# Reshaping a minibinder's interface with a phage protein

The target is a phage protein from Enterobacterales, or possibly one domain of it.

Target sequence: MSKDKIGINKSTELFYDLACRSFAASWNMFMEVNGDGDANDYLDDPDFMSPFIIHVINHIQNNFERFTTQEGNSGNIHEVNFEMVAAMLVEYSGVFRK

Starting binder sequence: MTPREKAQEILERMKEELKDAKKEVKKAGGENNPEMQKLLKEMSDYIKKVEKILNSEKVDKIKLAEAAGSLYALRDVLADFIEIAKNA

A model of the two together, with the target as the first chain:
């Protein structure tokens, strides 16, 4: 079975890679501002996570085609499956659990 | 350190990142590269967002983190653009 993301189009894959970088950056800044807060409390709170992920998606969306064109890829924002990206970001966020 | 003091420290780090990014773009000959200039402008806009957050009575930690994180993500992408330009 597939670690290779069978069924994920190229644009969605490229978007997800950028989104993970942006999520990690924003998450690390949030935890710096919070000091000793328990990461799991935020990761388990959909009222925090849903808008946090939406911000990450919106940020990458504004820059997506620029980033993919520079790397010689042809990302197309209209082909991105944002629902899939959001689900994969929730899974990715698990790397920040304590 | 208070949340406002931490936020001010983050703002100063963001400003230093933009200053360093501008130097690297200039070294790479990017002053006439519209994509690099747009990325620098977007970094500056996130700095302005954090300044507005710090002028508020209560620091919105989530919006601060989103703006600061977005600047660092842009800086990472800009570094890719700079590396490609230096090796062209």
């Amino acid at each position: 079975m597939s670690k290779d993301k069978i069924g994920i189009n190229k644009s969605t894959e490229l978007f997800y890679d950028l989104a993970c970088r942006s999520f990690a950056a924003s998450w690390n800044m949030f935890m710096e501002v919070n000091g000793d807060g328990d990461a799991n409390d935020y990761l388990d709170d959909p009222d925090f996570m849903s808008p946090f992920i939406i911000h990450v998606i919106n940020h990458i969306q504004n820059n997506f085609e620029r980033f993919t064109t520079q790397e010689g890829n042809s990302g197309n924002i209209h082909e991105v499956n944002f629902e899939m990206v959001a689900a994969m970001l929730v899974e990715y966020s698990g790397v920040f659990r304590k | 350190m208070t949340p406002r003091e931490k936020a001010q420290e983050i703002l100063e780090r963001m400003k230093e990142e933009l200053k360093d990014a501008k130097k690297e773009v200039k070294k790479a000959g990017g002053e006439n590269n519209p994509e690099m200039q747009k990325l620098l402008k977007e970094m500056s806009d996130y700095i302005k967002k954090v300044e507005k957050i710090l002028n508020s009575e209560k620091v919105d930690k989530i919006k601060l983190a989103e703006a600061a994180g977005s600047l660092y993500a842009l800086r990472d992408v800009l570094a890719d653009f700079i590396e490609i330009a230096k090796n062209a």

All structures and binding outcomes here are computed predictions, and none has been tested by experiment.

## Binder helix 3 and its surroundings

The K61L+A73Y variant is predicted to bind about as well as the starting design. On binder helix 3, L61 keeps the lysine's packing against target V33 but cannot form its hydrogen bond to target N34. A73 touches target S22, whereas the larger Y73 also reaches target R21, H59, I60 and F67. Meanwhile, binder E66 and S70 lose hydrogen bonds to target H55, and S70 stops packing against target H59. Gains and losses may cancel, and the starting sequence remains the working design.

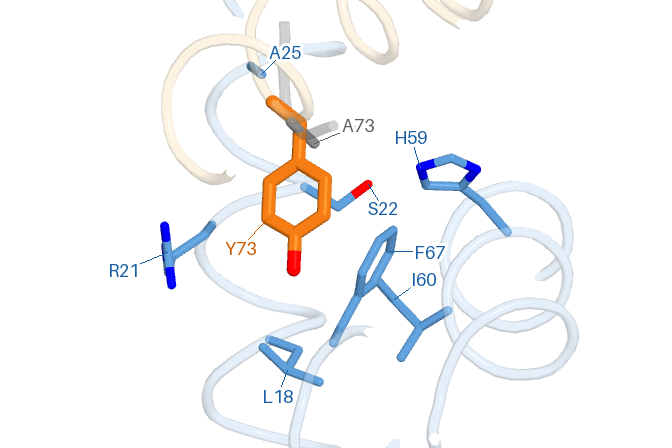
A73Y near target R21, S22, H59, I60 and F67, with the old side chain in gray, the new one in orange and target residues in blue. Here and below, any dashes link polar atoms that lie close in one sampled model; the text goes by what most predictions agree on, which may be fewer bonds.

As a result of E35D+A65F, predicted affinity falls sharply. In the working design, E35 on helix 2 forms a salt bridge with target R66, and A65 on helix 3 nestles against target M29 and F30. The variant cannot be placed reliably on the target, so any explanation is an inference: aspartate may be too short for the bridge, or phenylalanine too bulky for the alanine's space.

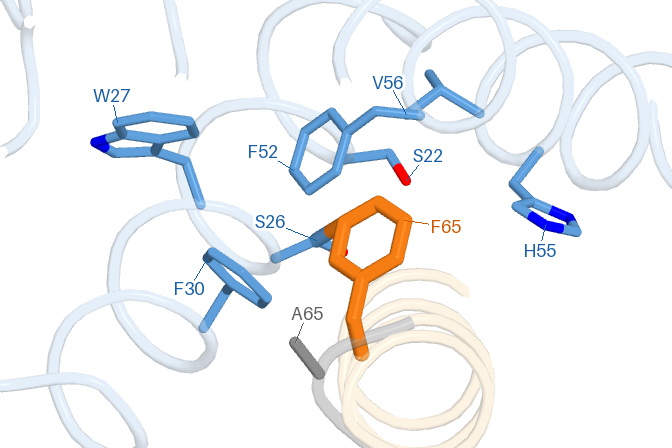
A65F beside target S26, F30, F52 and H55.

Compared with the working design, K61I+F81S is predicted to bind far worse. Isoleucine cannot reproduce the hydrogen bond from binder K61 to target N34. Toward the other end of helix 3, serine removes the ring that F81 lays against target R66 and Q70. The new contacts are uncertain, and either substitution could be responsible.

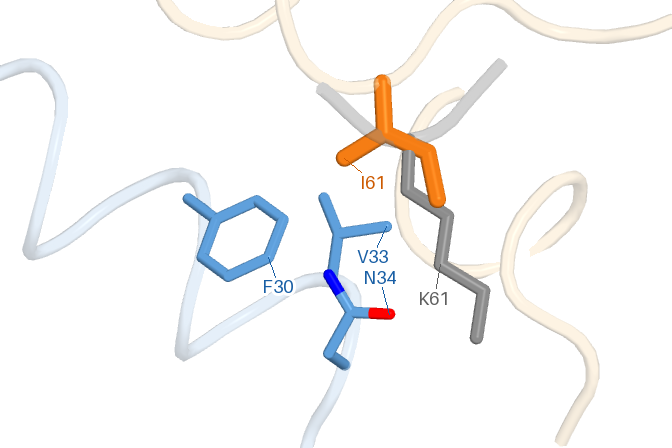
K61I beside target F30, V33 and N34.

Once D80E+I84E is made, the modelled interaction weakens. Late in binder helix 3, D80 lies near the like-charged target E71, while I84 rests against target Q70. No dependable arrangement emerges for the variant, but lengthening one acidic side chain and adding another could increase repulsion while sacrificing nonpolar packing.

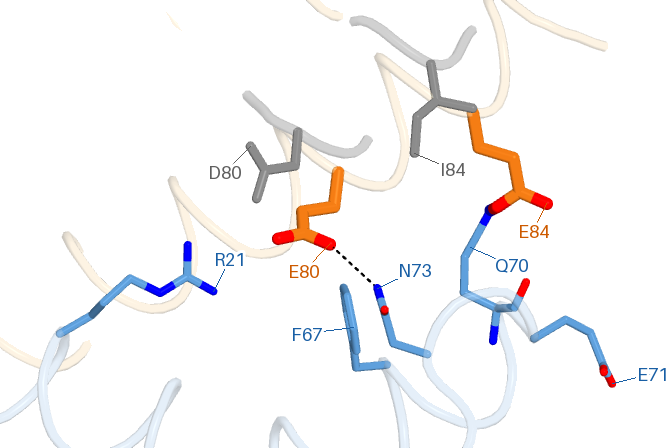
D80E+I84E with target R21, F67, Q70 and E71.

With V77A, binding is expected to suffer. V77, on binder helix 3, packs against the ring of target F67. Where the alanine would sit is unclear, but this lone substitution removes two methyl groups, suggesting that the position needs enough nonpolar bulk to reach its partner. The working design is unchanged.

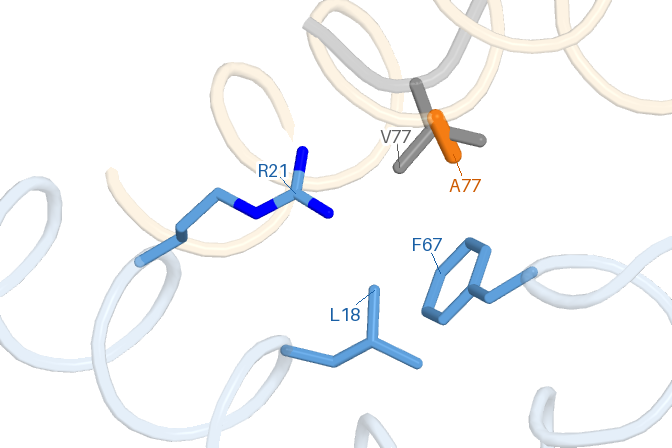
V77A facing target L18, R21 and F67.

## Polar contacts with target E32, H55 and R66

The predicted effect of R13E on binding is strongly unfavorable. R13 extends from binder helix 1 to form a salt bridge with target E32. Glutamate reverses the charge, which probably turns attraction into repulsion, although there is no trustworthy model of the resulting complex to show this.

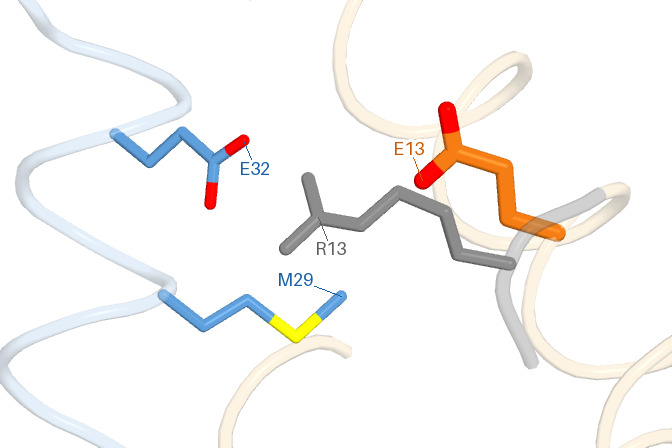
R13E near target M29 and E32.

The E66D variant is predicted to leave the binder less able to bind. E66, on helix 3, packs against target H55 and hydrogen-bonds to it. Aspartate keeps the charge but is one methylene shorter. Its contacts are unresolved, yet the outcome suggests that charge alone is insufficient here. Reach may matter, as may aspartate's poorer fit within a helix.

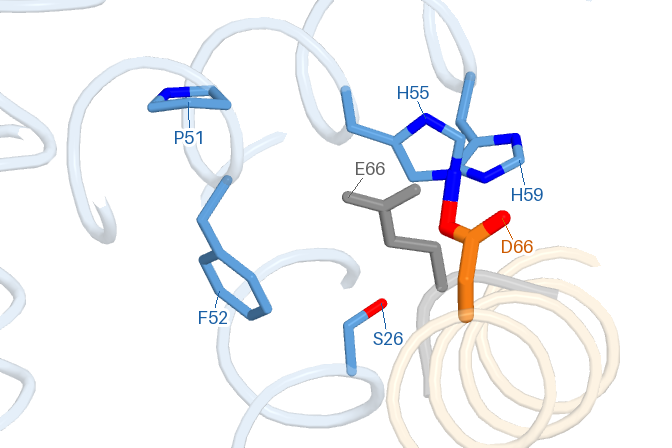
E66D beside target P51, F52, H55 and H59.

As a result of E35K+F81A, computed affinity decreases. Both original binder residues meet target R66: E35 through a salt bridge, and F81 through packing that extends to target Q70. Lysine would bring a positive charge toward the arginine, and alanine would remove the aromatic surface. Either could hurt, and the variant's position on the target is too uncertain to say more.

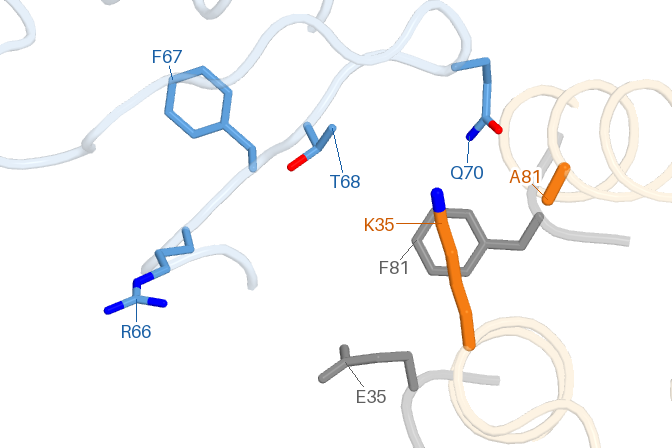
E35K+F81A around target R66, F67 and Q70.

Set against the working design, E35Q+Y72I comes out worse in predicted binding. Glutamine preserves the size of binder E35 but lacks the charge that pairs with target R66. On helix 3, isoleucine replaces the broad ring of Y72, which lies against target M29. Sulfur and aromatic rings often pack well together, so both losses are plausible causes, though no reliable structure supports either. The starting sequence is still the working design.

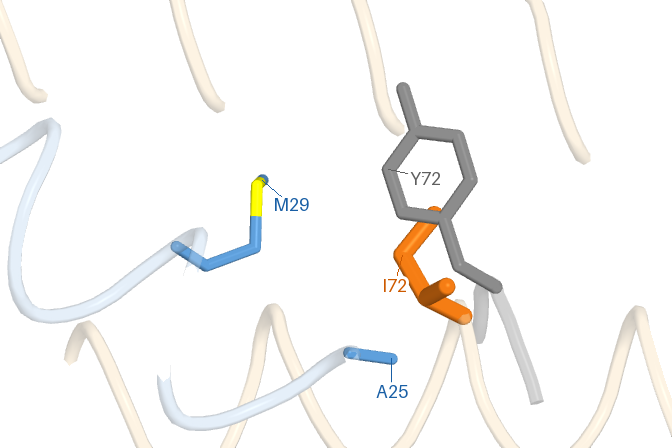
Y72I beside target A25 and M29.

## The C-terminal part of binder helix 3

Once V77I is made, the predicted interaction is strengthened. Isoleucine retains the valine's contact with target F67 and also reaches target L18. Elsewhere, binder K6 loses its packing against target V33, and binder K61 its hydrogen bond to target N34. Since alanine does worse than valine and isoleucine does better, fuller coverage of this hydrophobic patch is a reasonable explanation. V77I joins the working design.

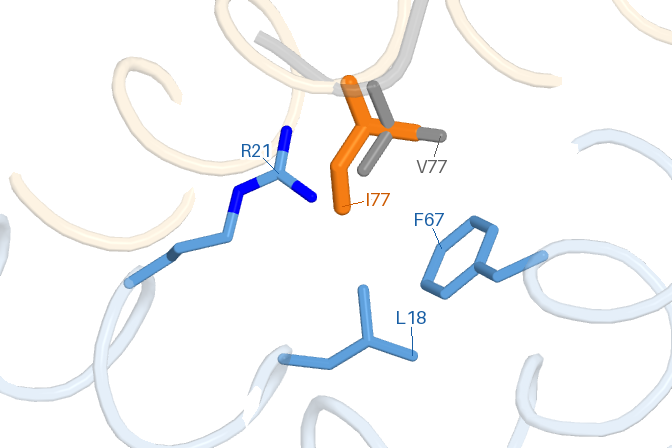
V77I facing target L18, R21 and F67.

If P3K+F81Y is added, binding is expected to improve. Position 3, at the start of binder helix 1, has no persistent target contact before or after, and Y81 rests against target Q70 just as F81 does. Nearby packing shifts: binder L39 trades target F67 for R66, while binder E35 and K38 stop packing against that arginine. Binder K61 gains contact with target F30 and N34. These changes do not clearly explain the gain or single out either substitution, and both are carried forward.

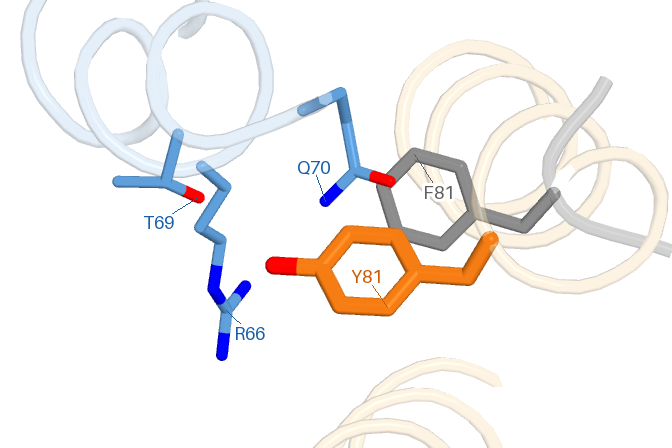
F81Y beside target R66, T69 and Q70.

## The target helix from S22 to V33

For I62Y+A73E, the computed effect on binding is highly unfavorable. On binder helix 3, I62 sits against target F30 and F48, while A73 only grazes target S22, H59, I60 and F67. The variant finds no convincing placement. Tyrosine might crowd the two phenylalanines, or glutamate might pay a penalty for burying its charge in partly hydrophobic surroundings.

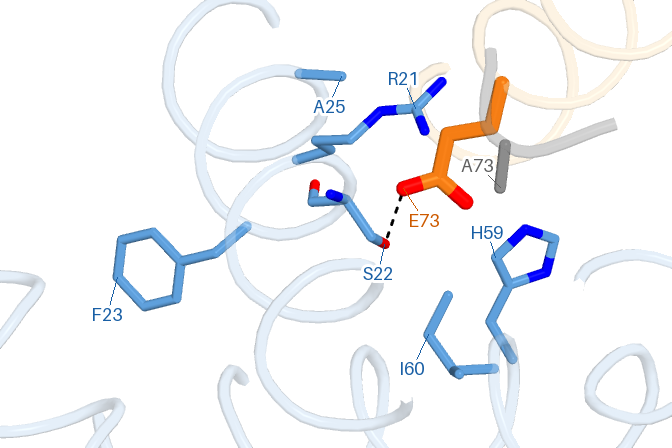
A73E among target R21, S22, H59 and I60.

The L64I+A65Y variant is predicted to be much less able to bind. Binder L64 contacts target M29 and V33. Its neighbour A65 fits against target S26, F30 and F52, close enough for a backbone hydrogen bond with S26. The new contacts cannot be established, but both variants with an aromatic residue at position 65 fare badly, which suggests a tight space. Each carries a second substitution, so that reading remains tentative.

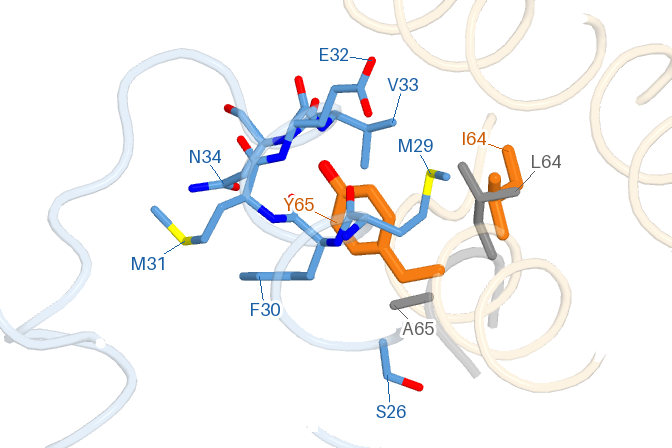
L64I+A65Y laid onto the earlier design's pose, near target S26, M29, F30 and V33.

With I10F, modelled affinity drops steeply. I10, on binder helix 1, packs against target M29 and E32. Phenylalanine is also hydrophobic, but its wide, rigid ring may crowd the target or disturb the binder's own helices. The variant's binding geometry is too doubtful to distinguish these possibilities, and I10 stays.

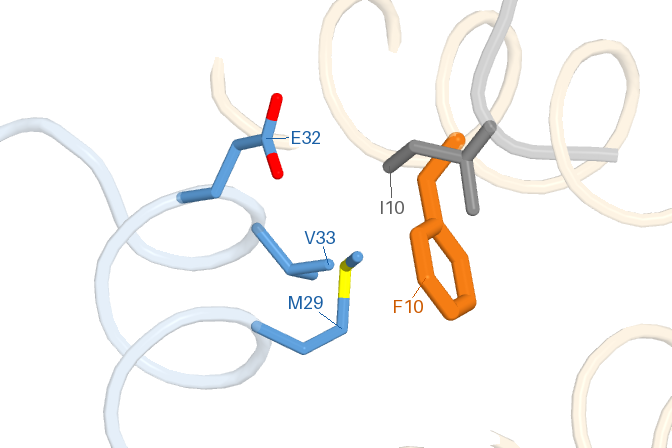
I10F near target M29, E32 and V33.

## Around target R66 and F67

Judged against the working design, K38R has far worse predicted binding. K38, on binder helix 2, already places a positive charge near target R66. Arginine keeps that charge on a larger group, which might interfere with the way R66 meets the binder's acidic residues. No credible complex emerges, and the known contacts do not account for so large an effect.

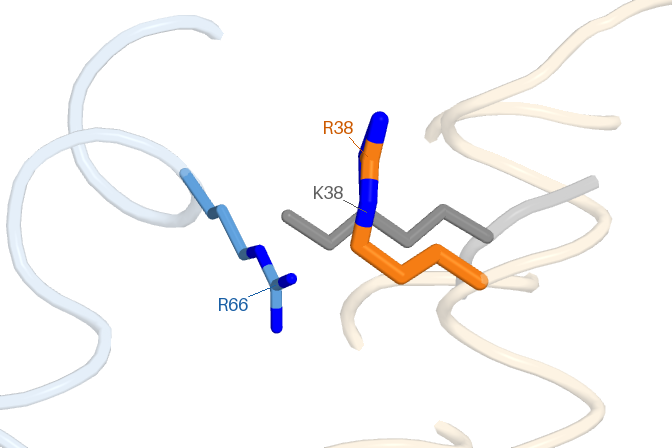
K38R next to target R66.

Once A73L is made, the predicted interaction becomes much stronger. Where alanine only brushes the target from the middle of helix 3, leucine packs against target S22, I60 and F67. Binder K38, E66 and L74 also gain packing against target R66, F52 and H59, respectively, while binder L39 loses its contact with R66.

Leucine appears to fill an underused hydrophobic space. Tyrosine reaches the same area without a net gain, and the glutamate variant fares much worse, which is consistent with a preference for moderate nonpolar bulk, although both come paired with other substitutions. A73L enters the working design.

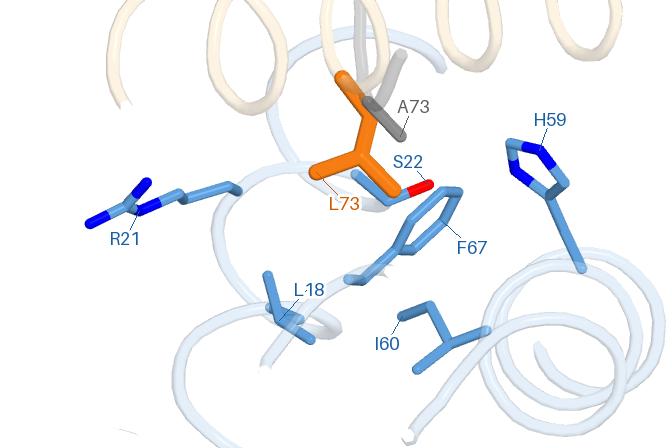
A73L among target S22, H59, I60 and F67.

## The binder loop before helix 3

If S56A is made, binding is expected to stay about the same. Neither serine nor alanine makes lasting contact with the target from this binder loop, which probably explains why removing the hydroxyl matters so little. The working design keeps S56.

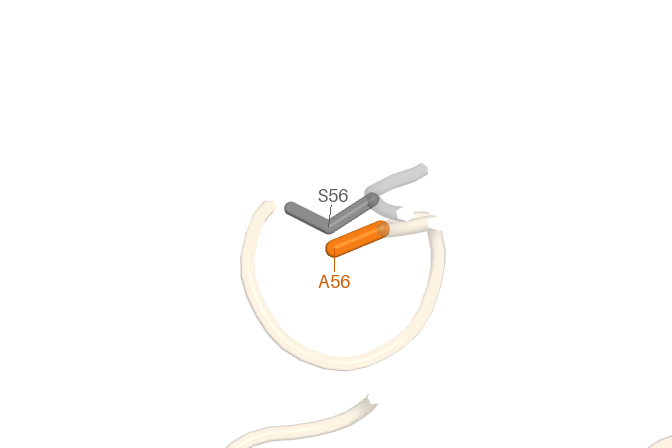
S56A, with no target residue close enough to be drawn.

## The interface as a whole

The best design overall carries P3K+A73L+V77I+F81Y. It is predicted to bind far better than the starting design, and its interface is modelled with confidence.

Final binder sequence: MTKREKAQEILERMKEELKDAKKEVKKAGGENNPEMQKLLKEMSDYIKKVEKILNSEKVDKIKLAEAAGSLYLLRDILADYIEIAKNA

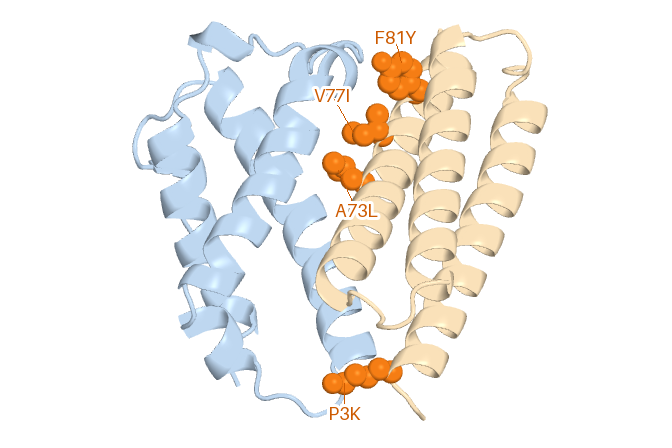
The whole final complex, with the target in pale blue, the binder in pale orange and the side chains of P3K+A73L+V77I+F81Y as orange spheres.

The predictions favor a binder whose helix 3 presents medium-sized aliphatic side chains to the patch around target I60 and F67. Leucine at 73 and isoleucine at 77 have the clearest support, because each helps as a single substitution, and binder L74 packs alongside them. An aromatic residue seems to suit position 81, where the final tyrosine contacts target Q70 and hydrogen-bonds to the backbone of target R66. Binder K3 touches target V33 in the final model, but its contribution cannot be separated from that of Y81.

Around target M29 and F30, the predictions favor keeping the existing fit: isoleucine at binder position 10 and, on the weaker evidence of paired substitutions, I62, a small A65 and an aromatic Y72. They also favor retaining the polar partners, with binder R13 opposite target E32, binder E66 and S70 at target H55, and binder E35 and E42 beside target R66.

The changes to avoid, by these predictions, are reversing the charge at binder position 13, shortening the side chain at 66 or 77, and placing phenylalanine at 10 or arginine at 38. Aromatic bulk at 65, small residues at 81 and added negative charge at 73 or 84 are also suspect. Extra size appears to pay where the target leaves nonpolar space to fill, and only when the new side chain suits its shape.